# Nanobody swaps against a Weeksellaceae DUF3037 protein

Target, a DUF3037 domain-containing protein (possibly one domain of it): MSDNHLYEYAILRIVPKVEREEFVNVGVIVFCKKADFLEVRIQLNRDRINAFSHELDLDEVEKNLEAIRKVGHGECKESAIAQMEKPERFRWLTAVRSSSLQTSRPHVGLTKDLAQQLIELEKEYLS

Starting nanobody, a 119-residue VHH: EVQLVESGGGLVQPGGSLRLSCAASGFTFDEYIMSWVRQAPGKGLEWVSYISGNGGIANYADSVKGRFTISRDNSKNTLYLQMNSLRAEDTASYYCARYDIFKLKTDVWGQGTLVTVSS

The site was largely helical. In the starting model, the binder's CDR2 gathered around target W92, with A80, M84 and R91 nearby. CDR3 reached a stretch running from target N64 to I81, and CDR1 touched target I81, W92, S98 and S99. All structures and binding effects here are computed estimates, and only experiments could confirm them.

Numbering is sequential along each chain, not by an antibody scheme. Every swap was in the binder, and each mutant was built on and compared with the baseline, the best design up to that point.

## Y50N

Binder Y50, in CDR2, lay against target A80 and W92. With asparagine there, predicted affinity fell sharply, and the complex could not be modelled reliably. A small polar amide probably cannot replace the broad surface that an aromatic ring offers a tryptophan.

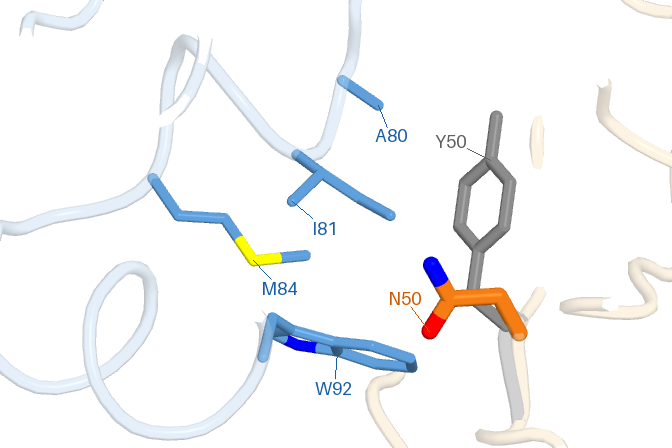
Y50N overlaid on the baseline pose near target A80, I81, M84 and W92, with the old side chain gray, the new one orange and target residues blue. The close-ups each come from a single predicted structure, whose polar contacts are dashed; the discussion ignores those that don't recur across predictions.

## E31H/Y50L/L104F

In CDR1, E31 touched target S98 and hydrogen-bonded to the backbone of target S99. Y50 covered target A80 and W92, while L104 in CDR3 met target A67, K70 and C76. Predicted binding was reduced, and the binder's placement was uncertain. Losing the ring at 50 or crowding the space at 104 could be responsible, but the swaps were not separated.

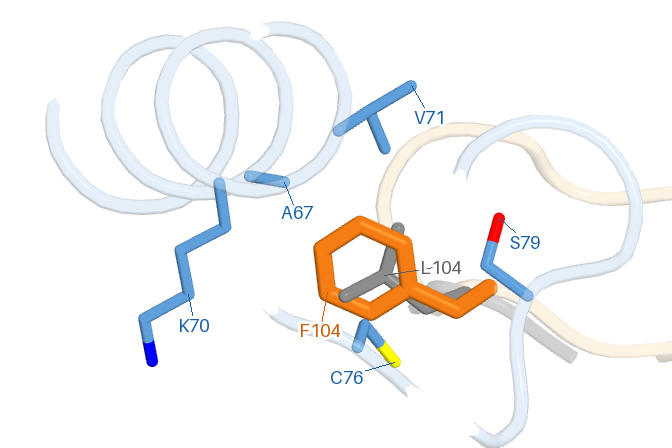
L104F beside target A67, K70, V71, C76 and S79.

## D100N

CDR3 residue D100 had no consistent contact with the target. Replacing it with its neutral amide left predicted binding essentially unchanged. N100 also stayed clear of the target, so the charge seemed to matter little. Binder E31 lost its hydrogen bond to target S99 at no evident cost. The swap was not kept.

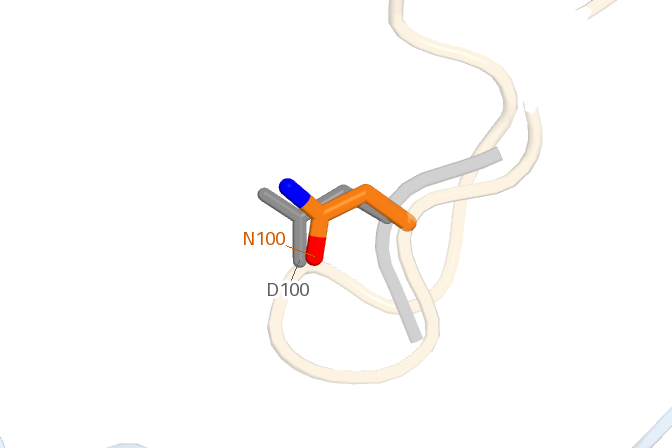
D100N, with no target residue close enough to draw.

## I33P/I101F/F102H

All of these were hydrophobic contacts: binder I33 with target I81 and W92, binder I101 with target V71, and binder F102 with target N64, I68 and L101. Predicted affinity decreased steeply, leaving no trustworthy pose. Proline may have distorted the backbone, phenylalanine added bulk, and histidine brought polarity to a mostly greasy patch. Any of these could have contributed.

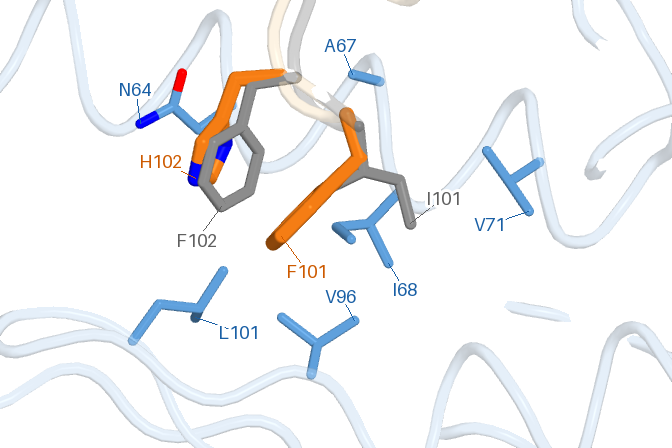
I101F and F102H overlaid on the baseline pose, near target N64, I68, V71 and L101.

## N54E/A58S/I101V

Binder N54 made no lasting contact, A58 only grazed target W92, and I101 rested on target V71. Although the swaps looked mild, predicted binding was greatly reduced and no dependable pose emerged. Valine may have left a gap by being one carbon shorter, but the old contacts do not explain a loss this large.

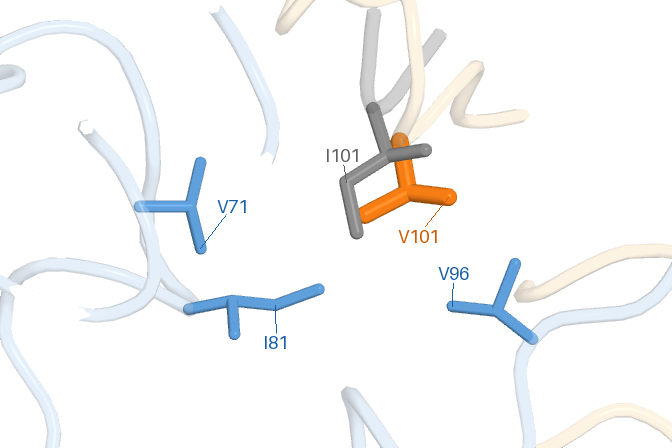
I101V among target V71, I81 and V96.

## I57L/Y99R/F102Y

I57 in CDR2 leaned on target R91 and W92. In CDR3, Y99 hydrogen-bonded to target S79 and lay against I81, and F102 occupied the patch around target I68. Predicted affinity fell a long way, and the model could not settle on a binding mode. A charge beside target I81 or a hydroxyl in the hydrophobic patch is a plausible cause, though neither was isolated.

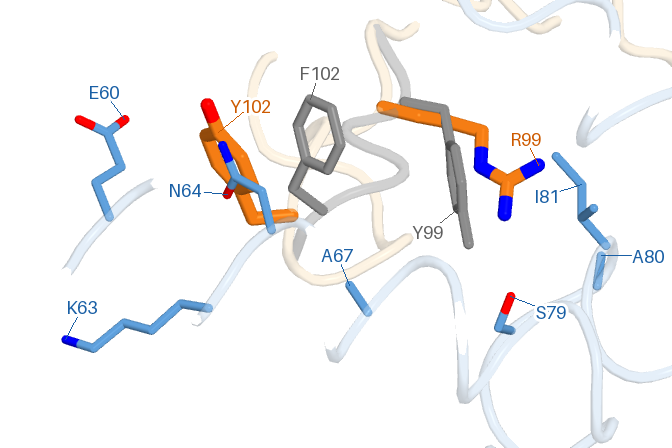
F102Y and Y99R overlaid on the baseline pose, near target N64, A67, S79 and I81.

## Y50L/I51N/N54W

Of these CDR2 residues, only Y50 made substantial contact, with target A80 and W92. I51 brushed target W92, and N54 had no regular partner. The mutant showed a large decrease in predicted affinity and had no credible pose. The ring at 50 was gone again, and a polar residue at 51, which usually faces a nanobody's core, may also have unsettled the loop.

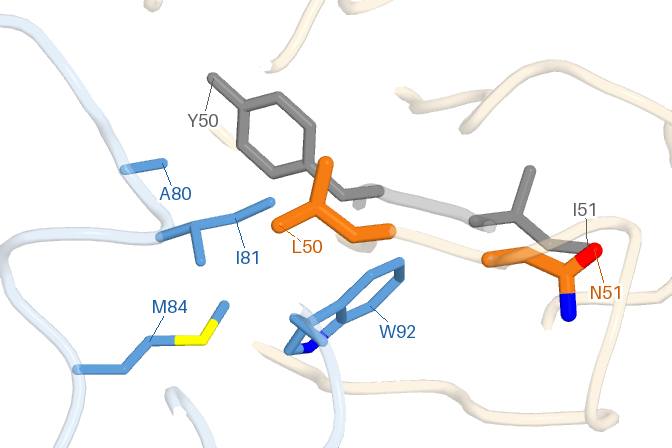
Y50L and I51N with target A80, I81, M84 and W92.

## S52R

The small binder residue S52 sat directly against target W92. Arginine alone reduced predicted binding severely, and the binder could no longer be placed with confidence. The long side chain probably had too little room, and its positive charge may have been unwelcome near target R97.

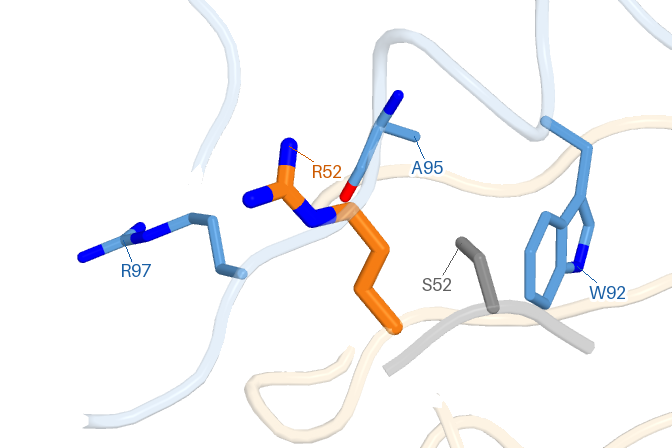
S52R beside target W92, A95 and R97.

## I33R/Y99N/F102G

Binder I33 and Y99 both touched target I81, also reaching W92 and S79 respectively, and binder F102 contacted target N64, I68 and L101. Predicted affinity fell heavily, with no reliable complex to inspect. Together the swaps removed aromatic rings and put a charge in place of a hydrocarbon, probably stripping away much of the hydrophobic fit.

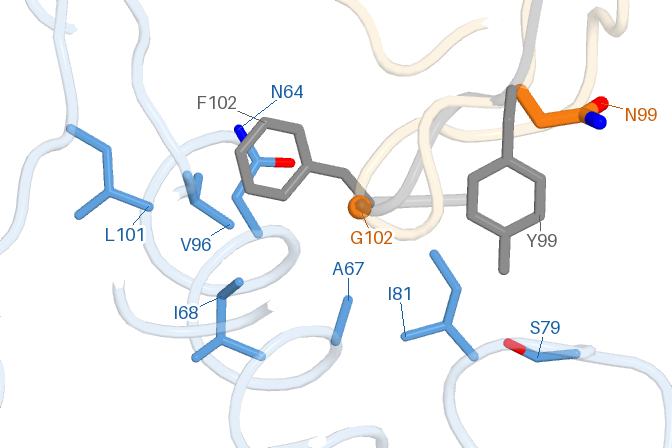
F102G and Y99N overlaid on the baseline pose, near target I68, S79, I81 and L101.

## N59S

N59 in CDR2 contacted target M84 and W92 and hydrogen-bonded to the latter. With serine, predicted affinity rose sharply, and this mutant became the baseline.

S59 preserved those interactions and added a hydrogen bond to target E88. Elsewhere, binder framework residue W47 came against target M84 and binder F102 reached target V96, while the bond from binder E31 to target S99 was lost. The shorter side chain probably let the surfaces settle closer while placing its hydroxyl within reach of the glutamate.

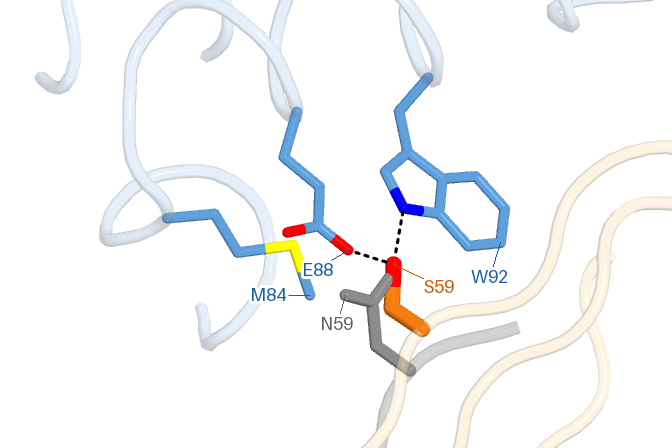
N59S with target M84, E88 and W92.

## Y99W

Binder Y99 combined a hydrogen bond to target S79 with a nonpolar contact to target I81. Tryptophan caused a large decrease in predicted affinity. W99 still touched both residues but made no hydrogen bond. This suggests that the position needs tyrosine's hydroxyl or its particular size, and that being aromatic is not enough.

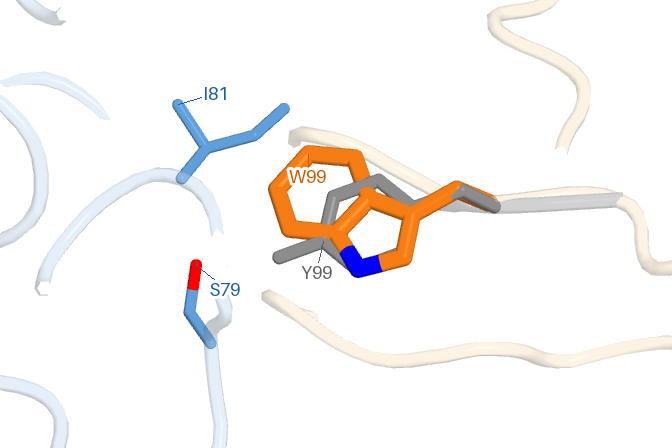
Y99W next to target S79 and I81.

## G53A/N54D/I57V

In CDR2, G53 and N54 made no persistent contact, while I57 rested on target R91 and W92. Predicted binding was improved, and all three swaps were carried into the new baseline.

V57 held the old contacts and also met target A95. D54 came just within reach of target R97, and A53 stayed off the target. A snugger fit for valine, attraction between aspartate and arginine, or a stiffer loop without glycine might each have helped, so the credit belongs to the set.

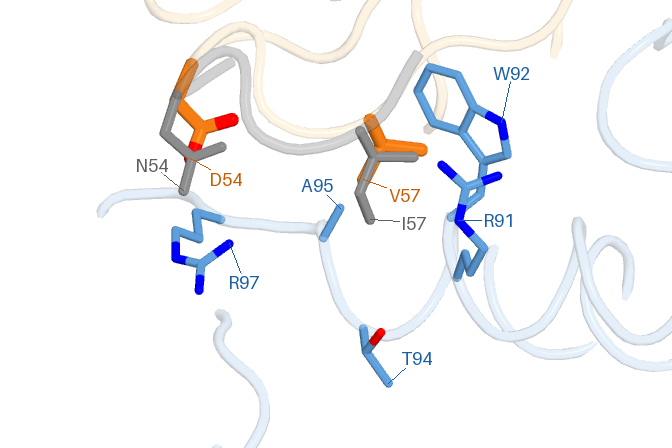
I57V and N54D near target R91, W92, A95 and R97.

## I33M/F102Y/L104N

Binder I33 bridged target I81 and W92. By now binder F102 contacted target N64, I68, V96, S98 and L101, and binder L104 met target A67, K70, C76 and S79. Predicted affinity fell drastically, and the pose became uncertain. Both CDR3 swaps put polar groups where hydrocarbon had fitted, a likely penalty, though the longer methionine may have contributed.

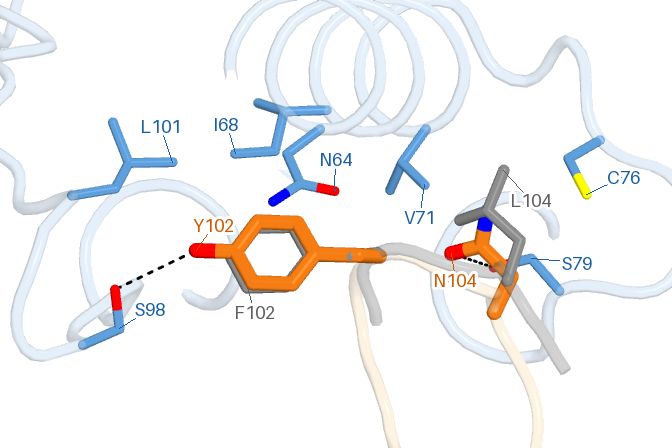
F102Y and L104N among target N64, I68, C76, S79 and L101.

## I51V

Binder I51 made only glancing contact with target W92. Trimming it to valine left predicted affinity about level. V51 skimmed the same residue, as would be expected if this side chain mainly supported the nanobody's own fold. The baseline retained isoleucine.

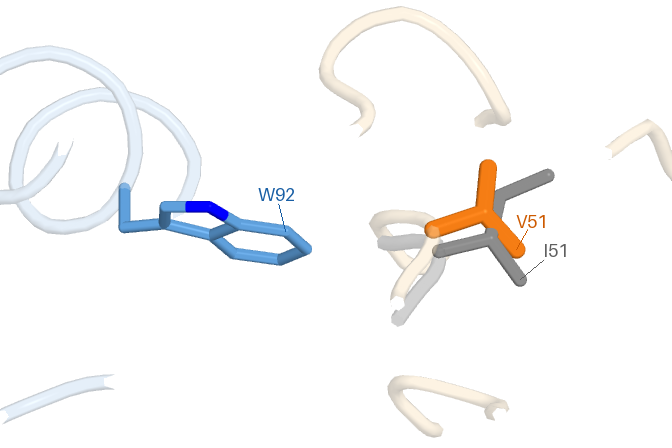
I51V near target W92.

## S59N

Binder S59 touched target M84 and W92 and hydrogen-bonded to E88 and W92. Restoring the original asparagine greatly reduced predicted binding.

N59 still touched target M84 and bonded to W92, but lost the bond to E88 and its close fit against W92. Binder W47, Y50 and F102 also parted from target A80, I81 and V96, respectively. A new salt bridge between binder D54 and target R97 did not compensate. The reversal supports the idea that serine lets the whole interface seat better.

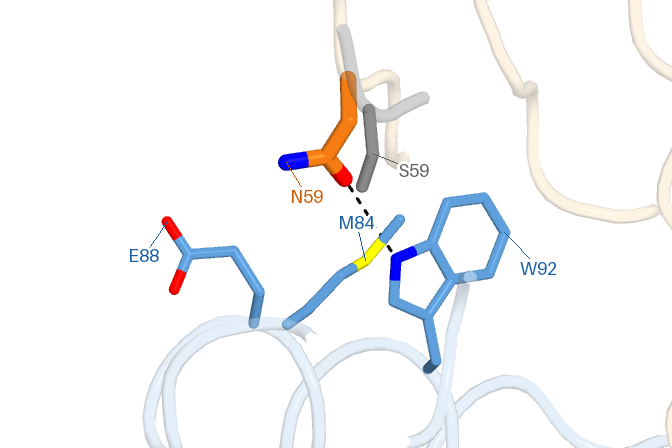
S59N with target M84, E88 and W92.

## Y50M/I51Y/A58E

Binder Y50 spanned target A80, I81 and W92. I51 lightly brushed target W92, and A58 lay at the fringe of target E88, R91 and W92. Predicted affinity decreased.

M50 still reached target I81 and W92 but lost A80. Y51 remained marginal, and E58 only skimmed target E88 and R91. Methionine may be a partial substitute for the ring, and glutamate may have been repelled by target E88, but their effects could not be separated.

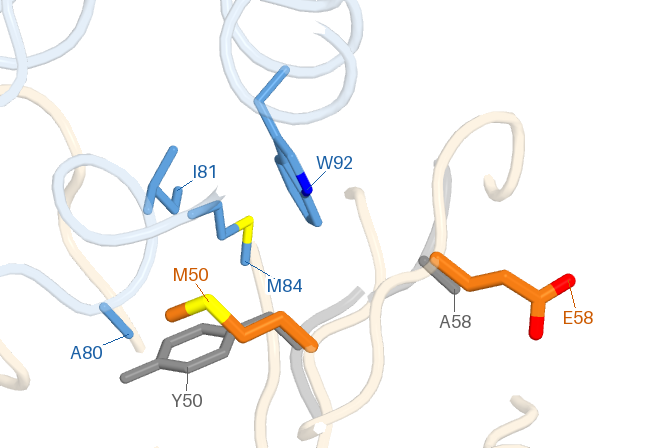
Y50M and A58E near target A80, I81, M84 and W92.

## I33V/S59N/Y99F

Binder I33 contacted target I81 and W92, S59 hydrogen-bonded to target E88 and W92, and Y99 hydrogen-bonded to target S79. Predicted binding was strongly reduced, and no convincing pose was found. S59N had been costly alone and may account for this. Shortening residue 33 and removing the hydroxyl at 99 could have added to the loss.

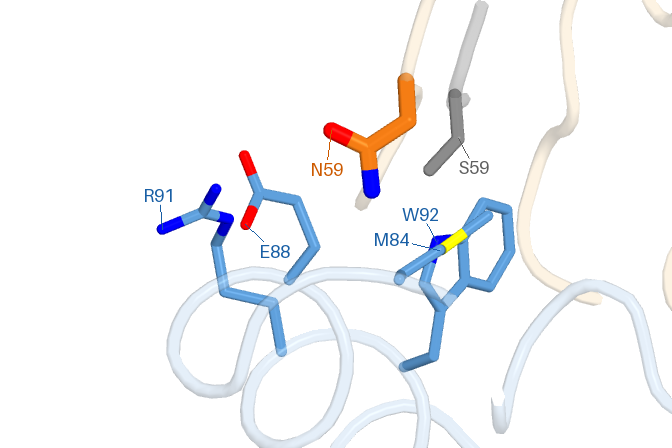
S59N near target M84, E88, R91 and W92.

## Y50I/F102W/L104D

Binder Y50 covered target A80, I81 and W92, F102 filled the patch around target I68, V96 and L101, and L104 lay by target A67, K70 and C76. Predicted affinity fell steeply, and the binder's position was unresolved. The lost ring at 50, extra bulk at 102 and charge at 104 were all possible causes. Any attraction between aspartate and target K70 was evidently insufficient.

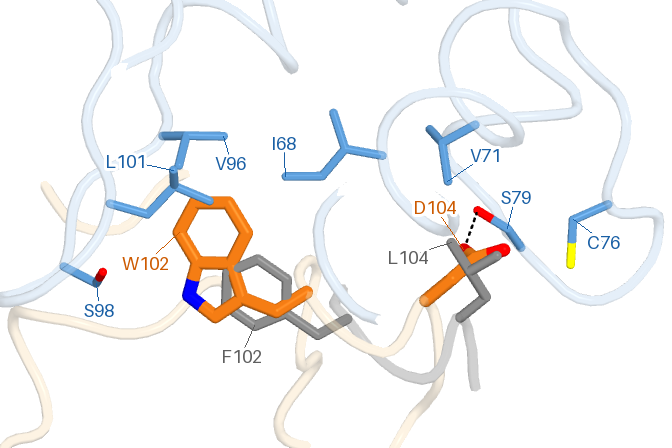
F102W and L104D among target I68, V71, C76, V96 and L101.

## The resulting design

The best design carried G53A/N54D/I57V/N59S. Its predicted binding was greatly improved over the start, and its interface was modelled with confidence.

Final sequence: EVQLVESGGGLVQPGGSLRLSCAASGFTFDEYIMSWVRQAPGKGLEWVSYISADGGVASYADSVKGRFTISRDNSKNTLYLQMNSLRAEDTASYYCARYDIFKLKTDVWGQGTLVTVSS

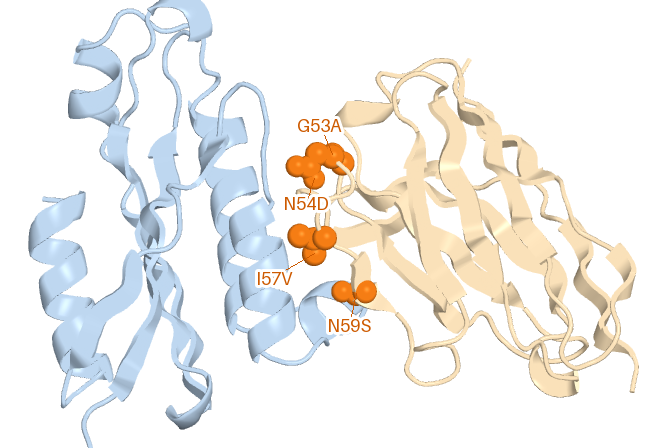
The whole final complex, with the target pale blue, the binder pale orange and side chains that differ from the start as orange spheres.

## What this target wants

The predictions favored a close, mostly nonpolar fit around target W92 and I81, supplied by binder I33, Y50, S52 and V57, with framework W47 against target A80 and M84. Single swaps supported tyrosine at 50, a small residue at 52 and, most clearly, serine at 59, where it hydrogen-bonded to target E88 and W92. A53, D54 and V57 were favored as a group.

In CDR3, the models preferred tyrosine at 99 for its bond to target S79. Hydrophobic side chains carried the rest: binder I101, which ended up against target I81, F102 by target I68, V96 and L101, and L104 by target A67 and C76. These three, like I33, were only changed in combinations, so their individual requirements are less certain. Binder positions 51 and 100 tolerated conservative swaps without gain.

The predictions argued against asparagine at 50 or 59, arginine at 52 and tryptophan at 99. More tentatively, they disfavored aliphatic replacements for Y50, and added polarity or bulk at the hydrophobic CDR3 contacts.